# Fitting a minibinder to trans-aconitate 2-methyltransferase

This site on trans-aconitate 2-methyltransferase posed a problem of mixed chemistry. Aromatic and aliphatic side chains lay among arginines, acidic groups and exposed loop backbone, so an 85-residue minibinder had to cover greasy surfaces while accommodating their polar neighbors. All structures were computed, and every verdict on binding came from a predicted score for the interface, not from a measurement.

Target sequence: MTYPDGPLPDLAPEQETMFESAALTYARHRRGLPEAAVRLLAGTLRGRPSPVLLDLGTGTGQVPLALLSASAELTRIEAVDVSPQMLHQARQALTPVLGHCTLTLVHAAADAYEPLATLPGEPDSGPDLITFCRSYHWMNGPAVLEMADRVATPGAAVAIMGDGSLWTHDADWTRALRELIQRYLGAERRAGTRRAYAEPRRSYEEDLADSAFKDVTEHLFPVTRAWAPHEVLGYLRTTSFAAPELFAGRHQAFEDEALALLHAHVVDGSLVEEATFRVLLARRPEGAR

Starting binder: MSLFEEFSEEQQEAVREVFARIAEAMGGSEDDDSGPQREAVYSIIKKEGLSAEQIKELAEEVAEHVKEEGGINYTDFEKLVEKVK

The binder approached through its first two helices, the acidic loop between them, and residues around the start of helix 4. Each mutant was built from the best design so far, called the reference, and compared with it. Mutations always refer to the binder.

## 1. Positions 3, 16 and 67

The mutations were L to F at position 3, R to G at position 16 and K to E at position 67. L3 had no stable contact, and K67 grazed target Y197. R16, in helix 1, hydrogen-bonded to the backbone of target E245 and lay against E245, L246 and A248.

The score was essentially unchanged, and the reference stayed. F3 reached target M1 and F19, G16 only brushed target E245, and E67 had no lasting partner. Either R16 was dispensable or the other mutations offset its loss.

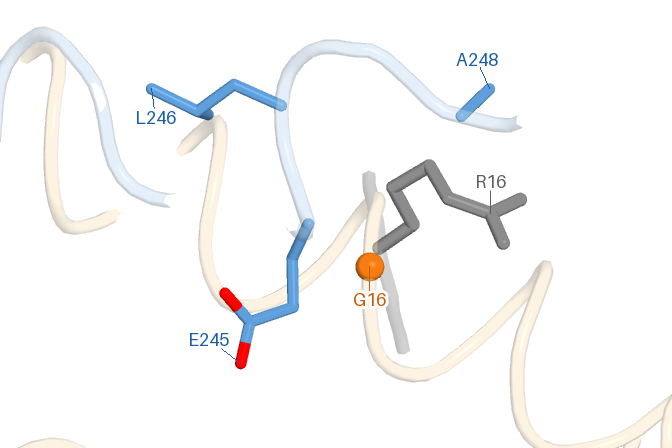
R to G at position 16 near target E245, L246 and A248, with the old side chain gray, the new orange and target residues blue. In every panel, a dashed line is a polar contact in that particular model; the text follows the consensus of the predictions, so the two can differ.

## 2. Positions 20 and 27

This mutant combined A to L at position 20, in helix 1, with G to L at position 27, in the following loop. A20 had only skimmed target R189 and L246, and G27 target A191.

The pair was computed to be favorable and became the reference. L20 settled against target L246, and L27 against target W167. Larger hydrophobic side chains probably covered surface that the small residues had left open, though this comparison could not divide the credit.

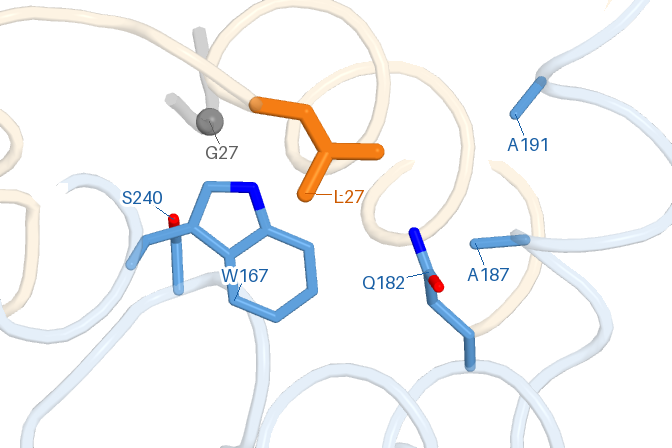
G to L at position 27, with target W167, Q182, A187, A191 and S240.

## 3. Position 47

The mutation K to A at position 47 shortened a helix 2 residue that rested on target T2.

The score hardly moved, so the reference was retained. Alanine still touched target T2, suggesting that lysine's length and charge added little here.

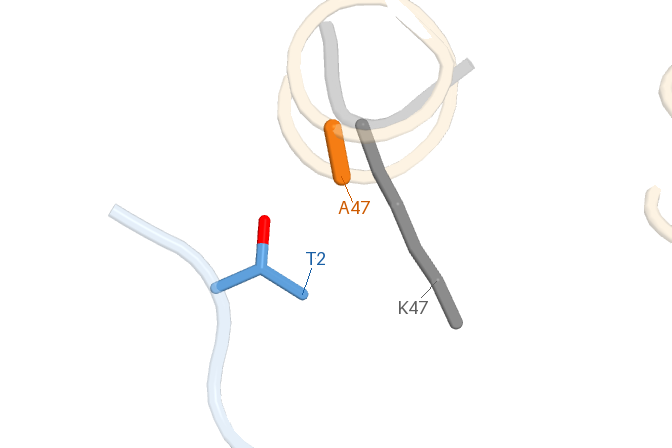
K to A at position 47, beside target T2.

## 4. Positions 26 and 44

Next came M to Q at position 26 and I to L at position 44. M26, in helix 1, lay against target H137 and W138, while I44, in helix 2, had no consistent target contact.

The mutant was computed to be neutral and was set aside. Q26 kept target H137 but lost W138, and L44 stayed clear of the target. Two small effects could have canceled.

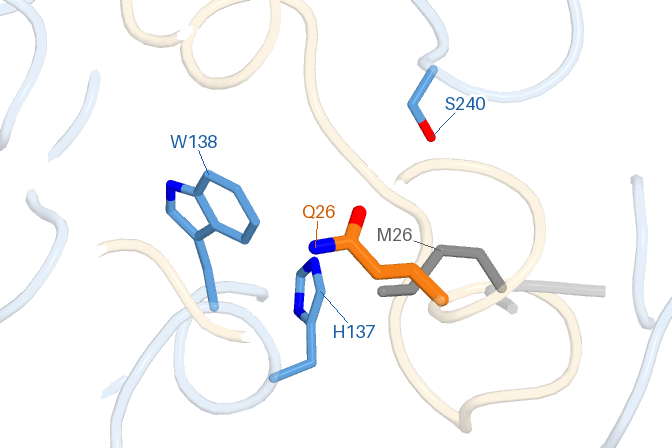
M to Q at position 26, with target H137, W138 and S240.

## 5. Positions 4 and 38

The mutations were F to A at position 4 and R to K at position 38. F4 leaned on target E245. From helix 2, R38 formed a salt bridge with that glutamate, touched target A243 and hydrogen-bonded to the backbone of target R237, T238 and T239.

This mutant was inferior by the score and was dropped. A4 lost contact, while K38 kept only the salt bridge and the bond to target R237. Lysine preserves charge but cannot spread hydrogen bonds as widely as arginine's guanidinium group. That was a plausible cause, as was losing the phenylalanine.

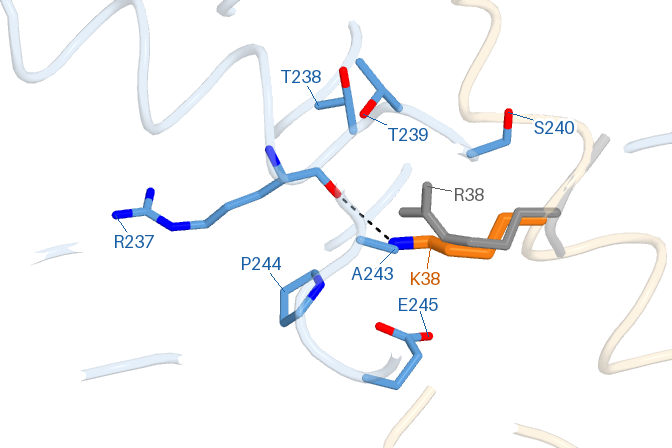
R to K at position 38, with target R237 to S240 and A243 to E245.

## 6. Positions 19, 26 and 71

This mutant carried F to Q at position 19, M to Q at position 26 and G to D at position 71. F19, in helix 1, touched target L246, and M26 touched target H137 and W138. The loop residue G71 scarcely reached target R201.

Together they were expected to help, and all three entered the reference. Q19 kept target L246 and hydrogen-bonded to the backbone of target S240, Q26 kept target H137, and D71 formed a salt bridge with target R201. Binder D32 also gained polar contacts with target R30 and Y235. Better polar pairing was a likely explanation, but no single mutation was isolated.

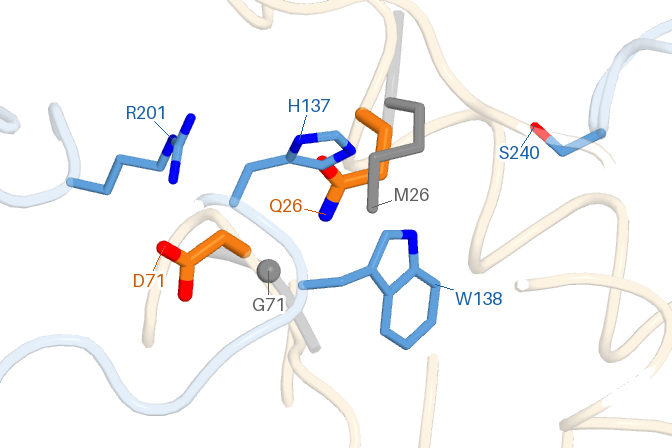
M to Q at position 26 and G to D at position 71, with target H137, W138, R201 and S240.

## 7. Positions 22, 32 and 73

The mutations were I to V at position 22, D to E at position 32 and N to I at position 73. I22 and N73 both contacted target W138, and N73 also met target M139. In the acidic loop, D32 engaged target R30, G164, S165 and Y235.

By the score this was a tie, leaving the reference in place. V22 and I73 both held target W138. The longer E32 switched to target R134, H137 and G162, close to the like charge of D163. The loop apparently could trade partners with little net effect.

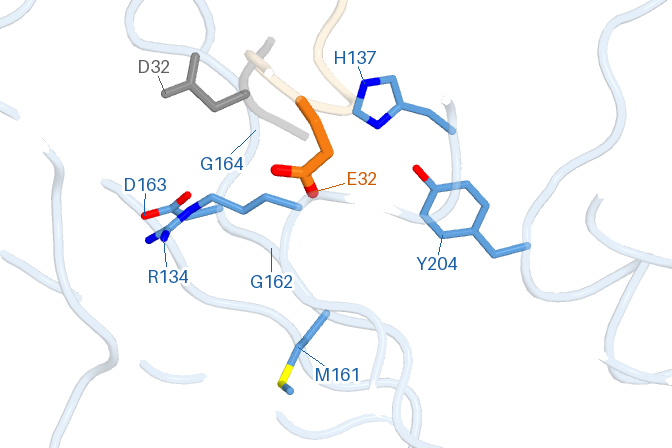
D to E at position 32, with target R134, H137, M161 to G164 and Y204.

## 8. Positions 16, 33 and 43

This mutant joined R to N at position 16, D to T at position 33 and S to H at position 43. R16 held the backbone of target E245 and touched L246 and A248. D33 hydrogen-bonded to target R30 and S240 and lay against F241, while S43 grazed target T2.

The combination was computed to be unfavorable and was discarded. N16 kept the backbone bond, and H43 gained target T2, Y3 and P84, but T33 merely brushed target H137. Binder R38 and D71 also lost their salt bridges. These polar losses may have outweighed the new contacts.

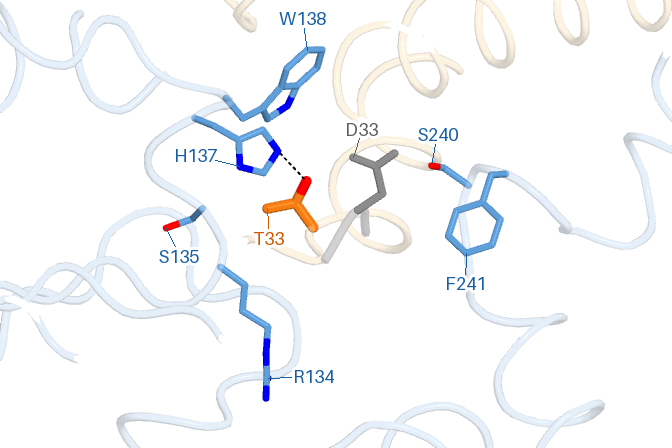
D to T at position 33, with target R134, S135, H137, W138, S240 and F241.

## 9. Positions 3, 39 and 67

The mutations were L to I at position 3, E to P at position 39 and K to F at position 67. L3 and E39 made glancing contact with target M1 and Q85, respectively. K67, in helix 3, had no steady partner.

The mutant was far inferior by the score and was not kept. I3 had no stable contact, P39 met target Q85, and F67 reached target T193 and R194. The binder shifted, and its I22 lost target W138. Proline lacks a backbone NH and may have distorted helix 2, although F67 could also have favored the new placement.

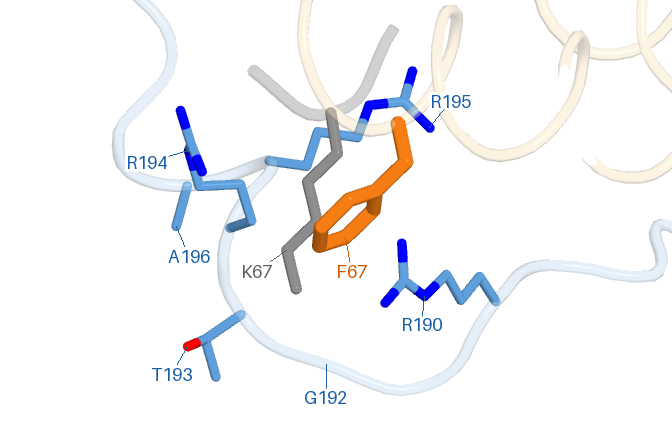
K to F at position 67, with target R190 and G192 to A196.

## 10. Position 44

Here I to L at position 44 was tested alone. I44 had no persistent contact with the target.

The mutation was expected to help and joined the reference. L44 made no contact either, but binder E17, L27 and D31 gained contacts with target R190, F241 and H137, respectively. The effect seemed indirect, perhaps through packing within the binder. Since mutant 4 had contained the same mutation without net gain, its benefit may have depended on the surrounding sequence.

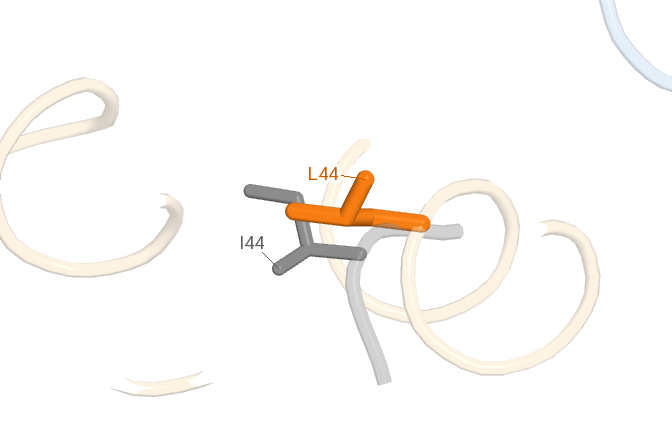
I to L at position 44, with no target residue near enough to draw.

## 11. Positions 27 and 43

This mutant paired L to I at position 27 with S to Q at position 43. L27 lay against target W167 and F241, and S43 skimmed target M1.

No real difference was computed, and the reference stood. I27 kept only target W167, while Q43 reached target T2 and P84. Either aliphatic shape seemed acceptable at position 27, unless Q43 masked a loss.

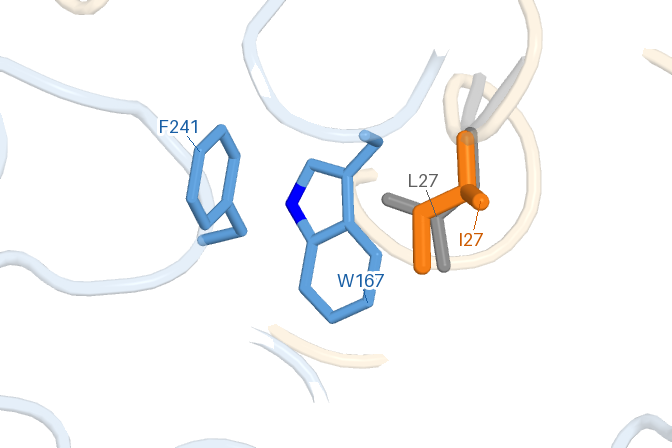
L to I at position 27, with target W167 and F241.

## 12. Position 16

The mutation R to D at position 16 reversed the charge of the residue that bonded to target E245's backbone and touched target L246 and A248.

It was expected to hurt badly and was rejected. D16 hardly reached target E245, and binder Q19 lost target S240 and L246. Because glycine had been tolerated in mutant 1, repulsion from the glutamate was a likelier cause than the absence of arginine alone.

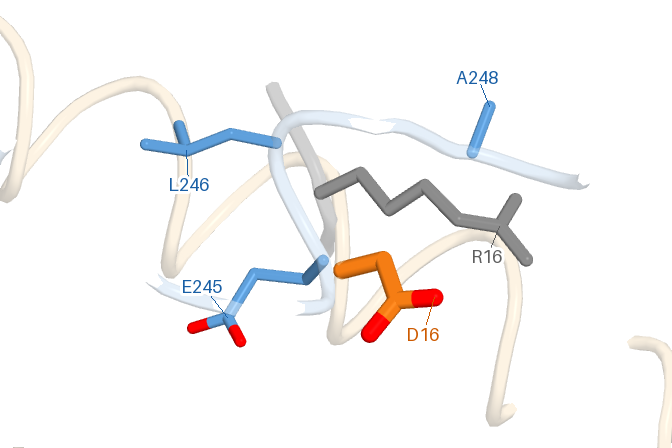
R to D at position 16, with target E245, L246 and A248.

## 13. Position 20

L to A at position 20 restored the starting residue. L20 had nestled against target L185, R190 and L246.

The reversion was computed to be unfavorable, so leucine stayed. A20 retained only a faint contact with target L246. This single mutation supported a role for leucine itself, probably in filling that largely nonpolar patch.

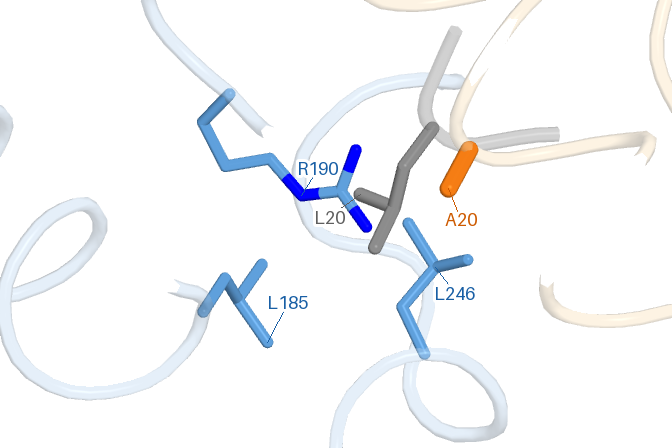
L to A at position 20, with target L185, R190 and L246.

## 14. Position 77

The mutation F to H at position 77 altered a helix 4 residue with no regular target contact.

The mutant proved inferior by the score and was left behind. H77 reached target W138, but binder E17, Q19 and Q26 lost contacts with target R190, S240 and H137, respectively. Phenylalanine may have supported the binder's own packing in a way that the more polar histidine could not.

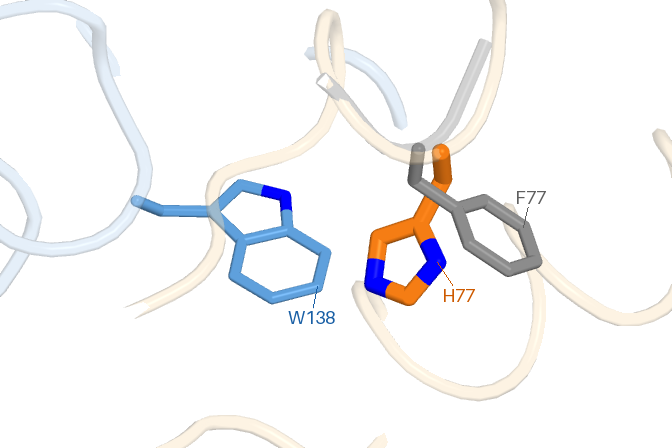
F to H at position 77, beside target W138.

## The resulting design

Mutant 10 was the best overall, carrying Q19, L20, Q26, L27, L44 and D71. It was far superior to the start by the score, and its interface was predicted with confidence.

Final binder: MSLFEEFSEEQQEAVREVQLRIAEAQLGSEDDDSGPQREAVYSLIKKEGLSAEQIKELAEEVAEHVKEEGDINYTDFEKLVEKVK

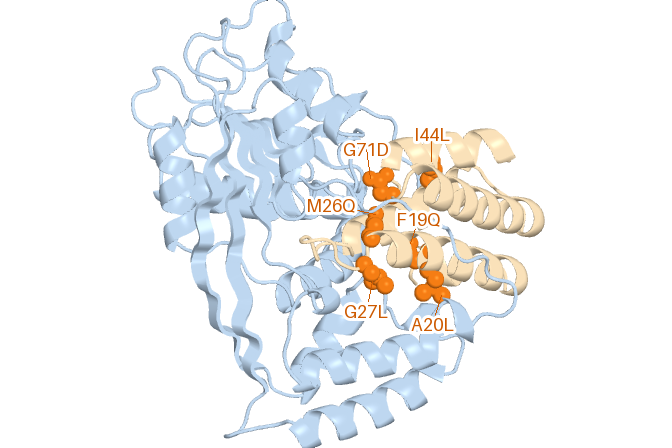
The final complex, with the target pale blue, the binder pale orange and side chains that differ from the start as orange spheres.

## What the predictions favored

The predictions favored leucine at binder position 20, against target L185, R190 and L246, and, less certainly, an aliphatic residue at 27, against target W167. Binder I22, Q26, Q37, V41, N73 and Y74 surrounded target W138. Away from the interface, L44 and F77 were preferred.

The favored polar residues were arginine at 38 for target E245 and the nearby backbone, glutamine at 19 for target S240, and aspartate at 71 for target R201, although none was tested alone. Binder E30 and D33 paired with target R278 and R30.

The clearest things to avoid were aspartate at 16, alanine at 20 and histidine at 77. Lysine at 38, threonine at 33 and proline at 39 remained suspect, having appeared only alongside other mutations in mutants predicted to bind less well.